# Designing an antibody against a ferredoxin

The target is a ferredoxin from unclassified Bacteroidota.

Target sequence: MVRIIFQRAKCIGCGSCVEVAPDRWKMNNLDGKSILIDAKGKKGFFTIELTDDEYQENKEAESICPMHIIRVEKY

Starting antibody Fv, numbered sequentially along each chain: VH: EVQLVESGGGLVRPGRSLRLSCTVSGFTSTYAVMSWVRQAPGKGLEWISFITNKRRGGTKEYAASVKGRFTISRDDSKNIAYLQMNSLKTEDTAVYYCTRGGGFYGSGGSRHFMYVWGQGTTVTVSS VL: DIQMTQSPSSLSASVGDRVTITCRTSQDVSNYVAWYQQKPGKAPKLLIFDAEVLFTGVPSRFSGSGSGTVFTLTISSLQPEDFAAYYCQQYYSDTGTFGQGTRLEIK

Folding the sequences together gives this model.
Amino acid sequence: MVRIIFQRAKCIGCGSCVEVAPDRWKMNNLDGKSILIDAKGKKGFFTIELTDDEYQENKEAESICPMHIIRVEKY
Amino acid sequence: EVQLVESGGGLVRPGRSLRLSCTVSGFTSTYAVMSWVRQAPGKGLEWISFITNKRRGGTKEYAASVKGRFTISRDDSKNIAYLQMNSLKTEDTAVYYCTRGGGFYGSGGSRHFMYVWGQGTTVTVSS
Amino acid sequence: DIQMTQSPSSLSASVGDRVTITCRTSQDVSNYVAWYQQKPGKAPKLLIFDAEVLFTGVPSRFSGSGSGTVFTLTISSLQPEDFAAYYCQQYYSDTGTFGQGTRLEIK
């Protein structure tokens, strides 16, 4: 199982996460920040739990985020 | 290890052309919105142009001061962005910075700021 | 165009001082303001975006605040490496305009 945690308020809007993991990330046309697709938001953090199928793409998104605000964990 | 390196600056007479290059390293240019910002001697900063990446449509925007004379382009196979400057004027004299942008780039408008900067290349337009 | 007016235009301060630089906009720009630091002969560096979000690697002594038409950059305890020019930028509109800059000098 994979958990992704995203602190959206600190997103710089670079779009790199969308480039490497387009099935899970998209850009919001209203504020220019990334959306973690289907994530639940609480107190500025967005979280989703997934099967392992998406681990590698989202691990790459974690590594290329210039703000270091994406965390991808196996549990 | 992220770097933007500008080249192609120099001394040129008014009315002539010059092409600036920006070489990208430490990340692939395919992910980036690339832009140019200039700074005249002793003056502040002026945004010039951006070009979005392919996923965002490859959209180009220009400041009014250069629109019709300057053309931004990119070659992602070489990790290079370009600024073609035609019909140069003395007021185009500046240090030109290549930058990587953040923010929003949409059909209803753009909200663009710069979080990676090159060291700049100097363009002097003088008779 | 949205005009950006910085104050002061220059200021002298000592290491350890608290410094505040203000940027006023000619119209409401929400929180779409960035702050840059530029040392002589060097490219600018981003400090703050979205009025108050610290860019990665920027020391926590830097902070931004403001919304609408008045924005501030604060350095809580000035260090020797902080003597530089500082620029605000609005990006509410496509033209994205900068303030005229504030030069911070050692006293």

All structures and binding effects here are computed, and none has been tested by experiment.

## The light chain near Met67

What happens when L:leucine 54 to isoleucine is combined with L:phenylalanine 55 to glutamate? Here L: marks the light chain and H: the heavy chain, while target residues have no prefix. Within CDR-L2, L:Leu54 grazes Met67, and L:Phe55 rests against Ile12 and Met67. The mutant badly underperforms the parent, the best design so far, in silico. No reliable binding pose emerges. A charge beside two hydrophobic residues is the likelier cause, though neither mutation is tried alone.

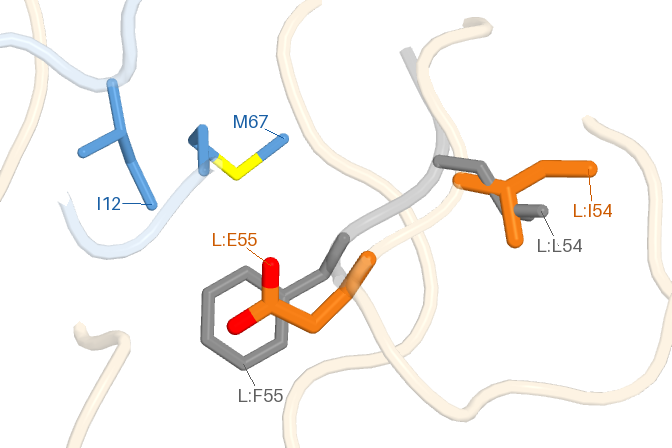
L:leucine 54 to isoleucine and L:phenylalanine 55 to glutamate, overlaid on the parent's pose near Ile12 and Met67, with old side chains gray, new ones orange and target residues blue. Each close-up shows one of several predicted models, with close polar atoms joined by dashes; the description keeps to bonds found in a majority of the models.

How about L:phenylalanine 55 to leucine with L:threonine 56 to serine? Both original residues touch Met67, and the ring also reaches Ile12. The modelled interaction gets weaker. Both replacements still meet Met67, but L:Leu55 misses Ile12, suggesting that this patch needs reach as well as hydrophobicity.

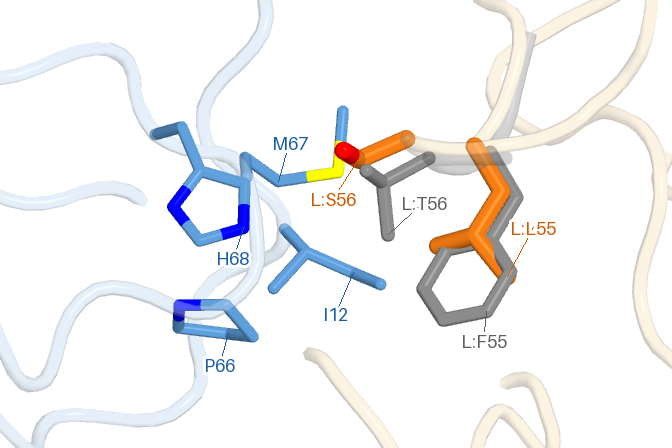
L:phenylalanine 55 to leucine and L:threonine 56 to serine, with Ile12, Pro66, Met67 and His68.

What does L:phenylalanine 49 to tryptophan do? This framework residue lies against Cys11, Ile12 and Met67. The mutation is predicted to be severely damaging. The antibody cannot be placed with confidence, perhaps because the larger ring does not fit.

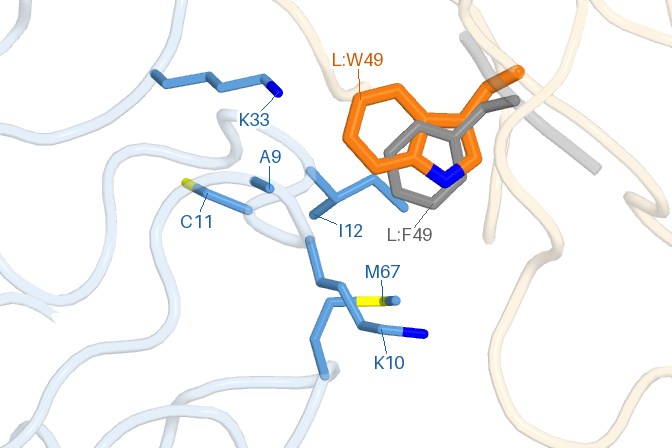
L:phenylalanine 49 to tryptophan, with Lys10, Cys11, Ile12 and Met67.

## Heavy-chain loops and the light-chain side

Where does H:arginine 56 to glutamine lead when paired with H:tyrosine 115 to isoleucine? H:Arg56 in CDR-H2 hydrogen-bonds to the Gly13 backbone, while H:Tyr115 in CDR-H3 covers Ile12, Cys14 and Pro66. The modelled interaction gets much weaker. The pose is uncertain, and this pair alone cannot show which mutation is responsible.

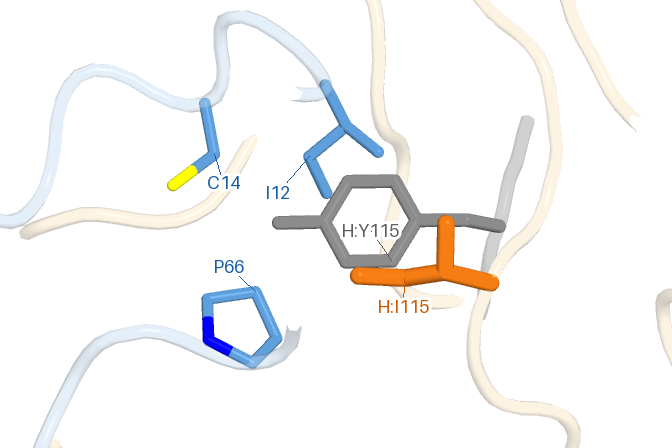
H:tyrosine 115 to isoleucine, with Ile12, Cys14 and Pro66.

And H:arginine 56 to glycine by itself, which removes the side chain bonded to Gly13? This is predicted to be tolerated, though the parent stays. The glycine has no lasting target contact, so the hydrogen bond appears dispensable, and suspicion for the previous result shifts to H:Tyr115.

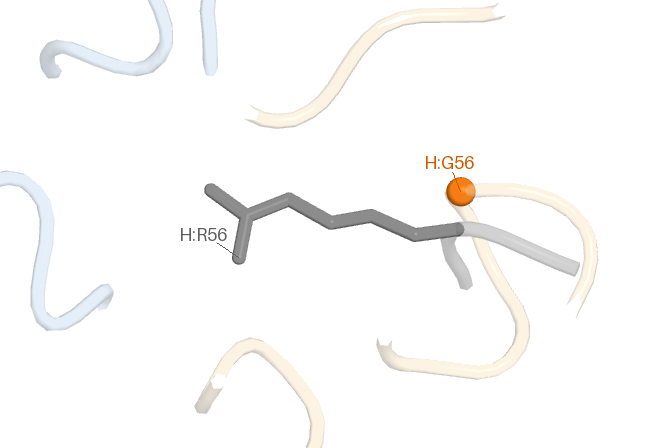
H:arginine 56 to glycine, with the parent overlaid on the mutant's pose and no target residue close enough to draw.

What follows from H:tyrosine 31 to lysine? This CDR-H1 ring leans on Glu19 and Val20 in a target helix. The mutant underperforms in silico. Lysine only brushes Glu19 and loses Val20, so an opposite charge nearby apparently cannot replace the ring's packing.

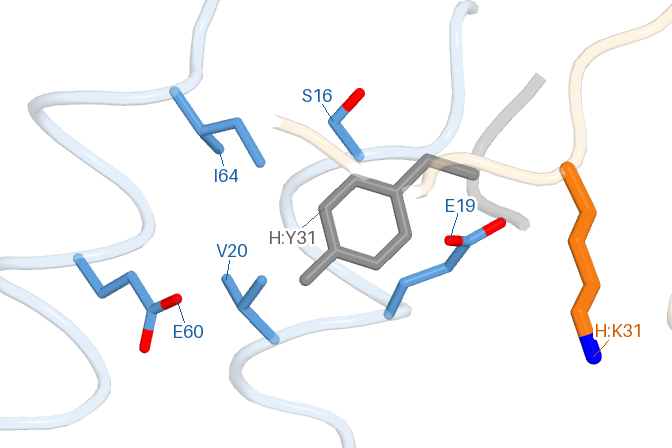
H:tyrosine 31 to lysine, with Ser16, Glu19 and Val20.

How does H:arginine 56 to serine fare alongside L:phenylalanine 49 to arginine? The first residue bonds to Gly13, and the second contacts Cys11, Ile12 and Met67. The pair is predicted to be highly damaging. No dependable pose is found. Since H:Arg56 seems expendable, the probable cause is putting a charged chain where the ring sat.

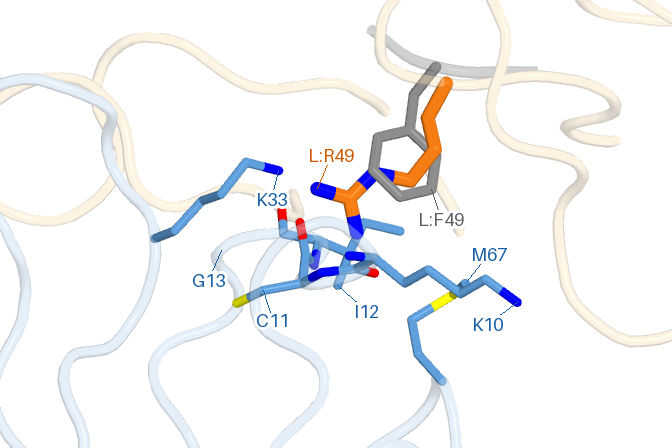
L:phenylalanine 49 to arginine, overlaid on the parent's pose near Cys11, Ile12 and Met67.

What comes of L:threonine 56 to phenylalanine, at a position that touches only Met67? The mutant outperforms the parent in silico and takes its place. The ring keeps Met67 and adds His68, probably extending the packed surface along this target loop.

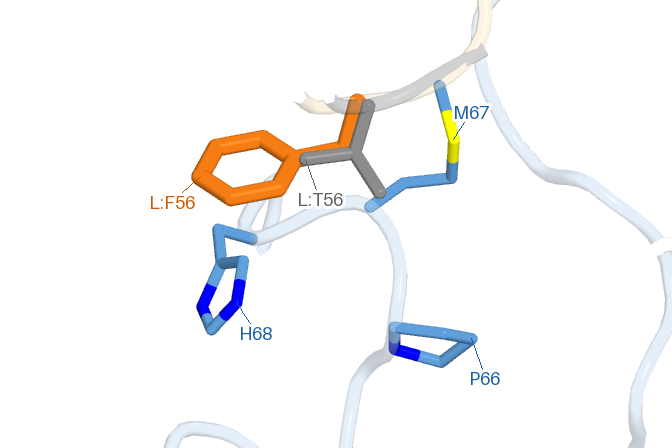
L:threonine 56 to phenylalanine, with Pro66, Met67 and His68.

## CDR-H2 and CDR-H3

What is the effect of H:asparagine 53 to isoleucine, given that the amide hydrogen-bonds to Glu19? The modelled interaction weakens. Isoleucine finds no consistent partner on the target. Either the lost bond or the branched, nonpolar replacement could be responsible.

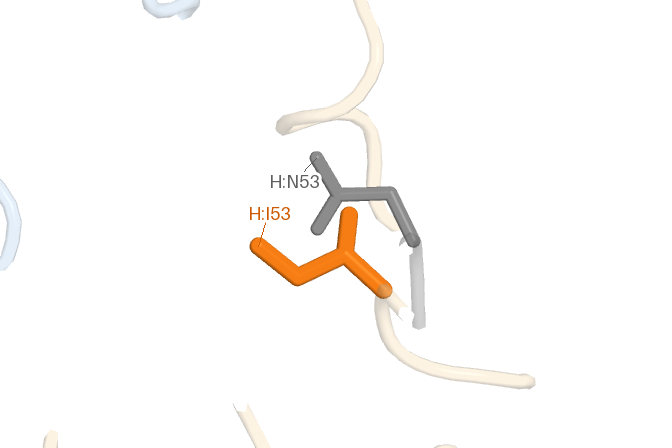
H:asparagine 53 to isoleucine, with the parent overlaid on the mutant's pose and no target residue close enough to draw.

How about H:arginine 55 to histidine? The arginine lies along Val18 and Glu19 and forms a salt bridge with the latter. The mutation is predicted to be tolerated but is not kept. Histidine makes no persistent contact, which suggests that the salt bridge adds little, as is common when water competes for the charges.

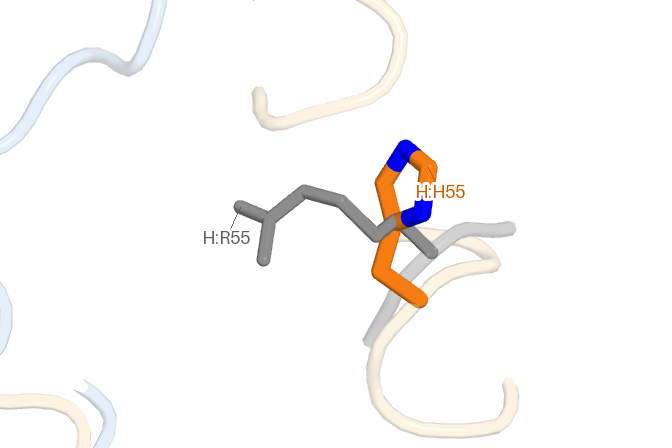
H:arginine 55 to histidine, with the parent overlaid on the mutant's pose and no target residue close enough to draw.

What happens with H:glycine 102 to tyrosine, where CDR-H3 just skims Ile12? This mutant underperforms in silico. The new ring meets Gly13 and Cys14, and H:Ser29 gains a hydrogen bond to the Cys14 backbone, but H:Tyr115 loses its contact with Cys14. The added bulk may disturb packing that is worth more than the gains.

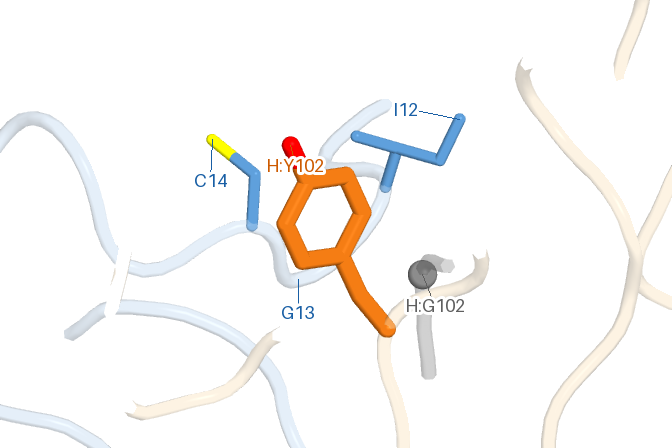
H:glycine 102 to tyrosine, with Ile12, Gly13 and Cys14.

Does H:phenylalanine 104 to serine matter? In the current parent, this ring sits against Asp31 and Gly32. The mutation is predicted to be damaging. Serine hardly reaches either residue, presumably because it is too small to cover the loop.

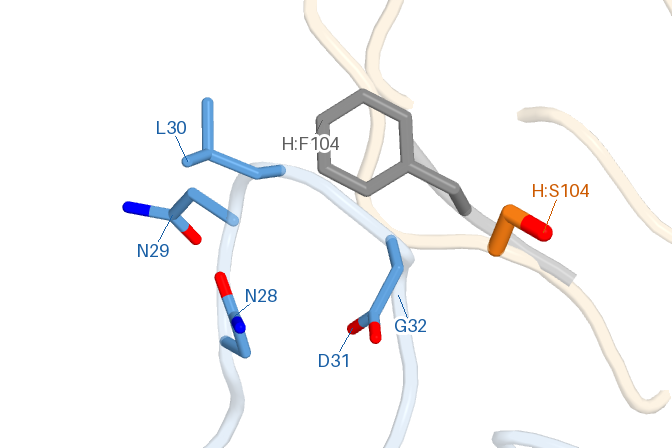
H:phenylalanine 104 to serine, with Asn29, Asp31 and Gly32.

What about H:asparagine 53 to glycine, which also removes the hydrogen bond to Glu19? The modelled interaction is essentially unchanged, and the parent is retained. Glycine makes no regular contact either, so isoleucine's penalty probably came from its own shape or hydrophobicity rather than the missing bond.

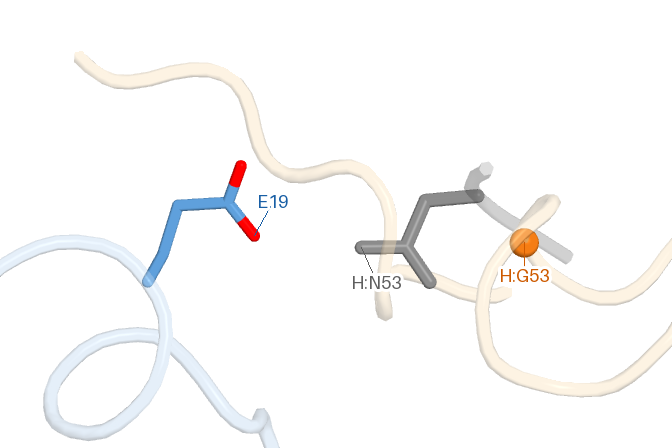
H:asparagine 53 to glycine, with Glu19.

How does H:tyrosine 115 to valine fare, replacing the ring that spans Ile12, Cys14 and Pro66? It underperforms by a wide margin in silico. The complex has no trustworthy arrangement. This single mutation isolates the position and, like the earlier isoleucine, suggests that a short branched side chain cannot bridge those residues.

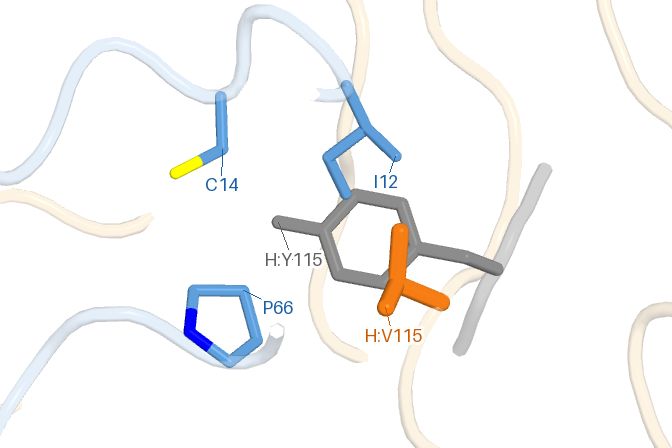
H:tyrosine 115 to valine, with Ile12, Cys14 and Pro66.

## Around Ile12 and Lys33

What does L:phenylalanine 49 to glutamate do at the site shared by Cys11, Ile12 and Met67? The modelled interaction becomes far weaker. Again the pose is unresolved. Together with tryptophan and arginine, this points to a snug nonpolar site that accepts neither extra bulk nor charge.

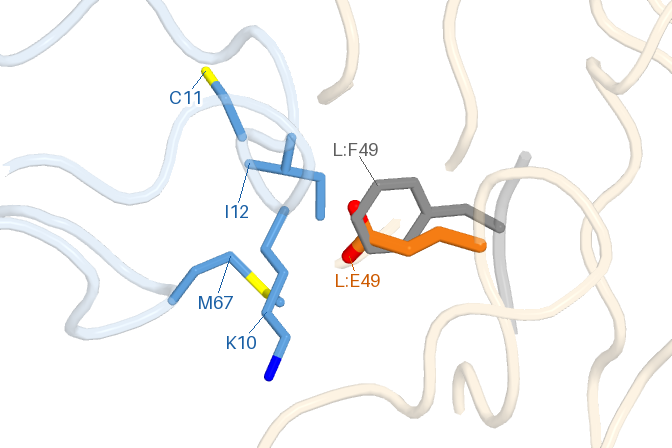
L:phenylalanine 49 to glutamate, overlaid on the parent's pose near Lys10, Cys11, Ile12 and Met67.

What about H:phenylalanine 113 to isoleucine, at a CDR-H3 position that contacts only Ile12? The mutation is predicted to be advantageous and is carried forward. Isoleucine keeps that contact, and H:Arg111 gains a hydrogen bond to the Asp31 backbone. The smaller hydrophobic side chain may let the loop settle more favorably.

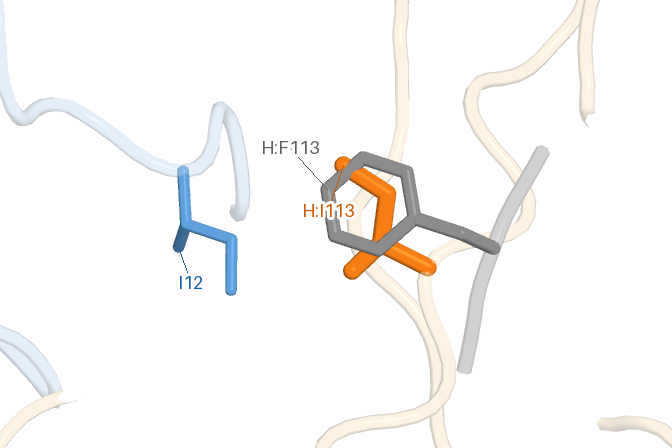
H:phenylalanine 113 to isoleucine, with Ile12.

What results from H:glycine 106 to asparagine plus L:aspartate 50 to asparagine? The glycine lightly touches Asn29, and the aspartate forms a salt bridge with Lys33. The pair is predicted to be tolerated, without displacing the parent. H:Asn106 hydrogen-bonds to the Asn29 backbone, while L:Asn50 only grazes Cys11 and Lys33. At the target helix, H:Phe27 loses contacts as H:Tyr31, H:Asn53 and H:Arg55 gain them. These shifts may cancel out.

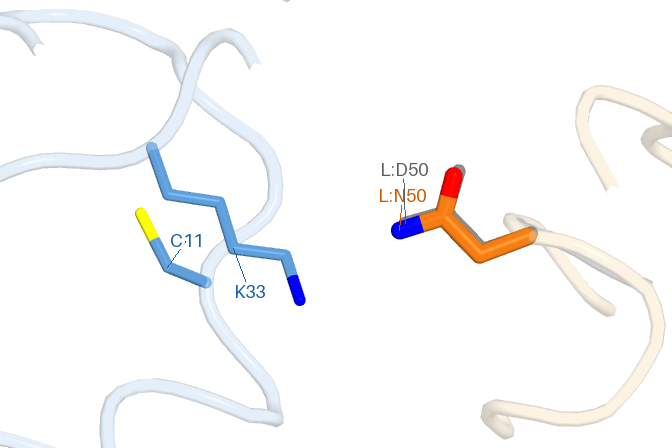
L:aspartate 50 to asparagine, with Cys11 and Lys33.

How does H:glycine 102 to serine work with L:valine 53 to isoleucine? The glycine now brushes Gly13 and Cys14, and the valine rests against Lys10. The mutant outperforms in silico and becomes the parent. Serine sits against Gly13, and isoleucine keeps Lys10. Both may fill small gaps without the crowding suspected for H:Tyr102, but neither can be credited alone.

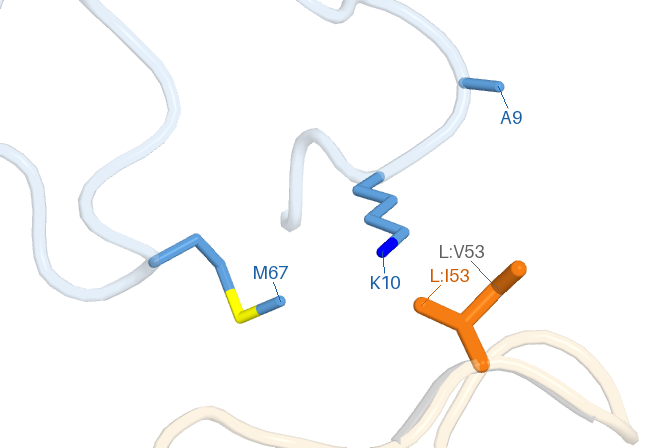
L:valine 53 to isoleucine, with Ala9, Lys10 and Met67.

## The whole interface

That mutant is the best design overall, carrying L:Phe56, H:Ile113, H:Ser102 and L:Ile53. It far outperforms the starting antibody in silico, and its interface is predicted with confidence.

Final sequence: VH: EVQLVESGGGLVRPGRSLRLSCTVSGFTSTYAVMSWVRQAPGKGLEWISFITNKRRGGTKEYAASVKGRFTISRDDSKNIAYLQMNSLKTEDTAVYYCTRGSGFYGSGGSRHIMYVWGQGTTVTVSS VL: DIQMTQSPSSLSASVGDRVTITCRTSQDVSNYVAWYQQKPGKAPKLLIFDAEILFFGVPSRFSGSGSGTVFTLTISSLQPEDFAAYYCQQYYSDTGTFGQGTRLEIK

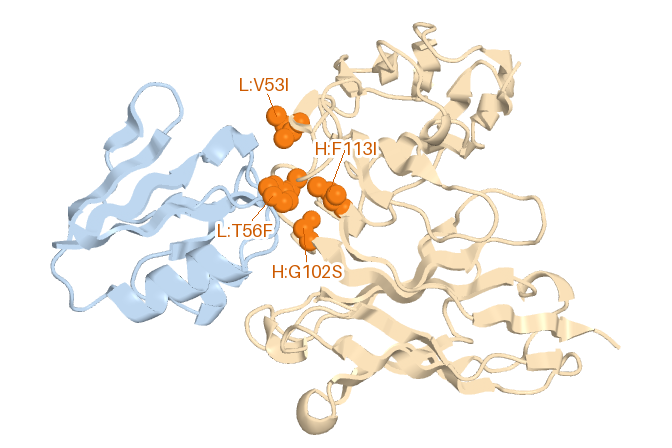
The final complex, with the target pale blue, the antibody pale orange and side chains that differ from the start as orange spheres.

The predictions favor close, mostly hydrophobic packing around the target's Ile12 and Met67. L:Phe49 and H:Tyr115 carry this core, supported by L:Phe55, and all three are best left as they are. An aromatic ring at L:56 extends the coverage to His68, while H:113 does better with isoleucine. Rings are also favored at H:31 and H:104, as is the pairing of a small serine at H:102 with isoleucine at L:53.

The polar contacts of H:Asn53, H:Arg55 and H:Arg56 each appear dispensable. Those that H:Arg100 makes with Ser16, and H:Arg111 with the Cys11 and Ile12 backbone in the final model, are never probed by mutation. The predictions argue against charges in the hydrophobic core, tryptophan at L:49, short branched residues at H:115, tyrosine at H:102 and isoleucine at H:53.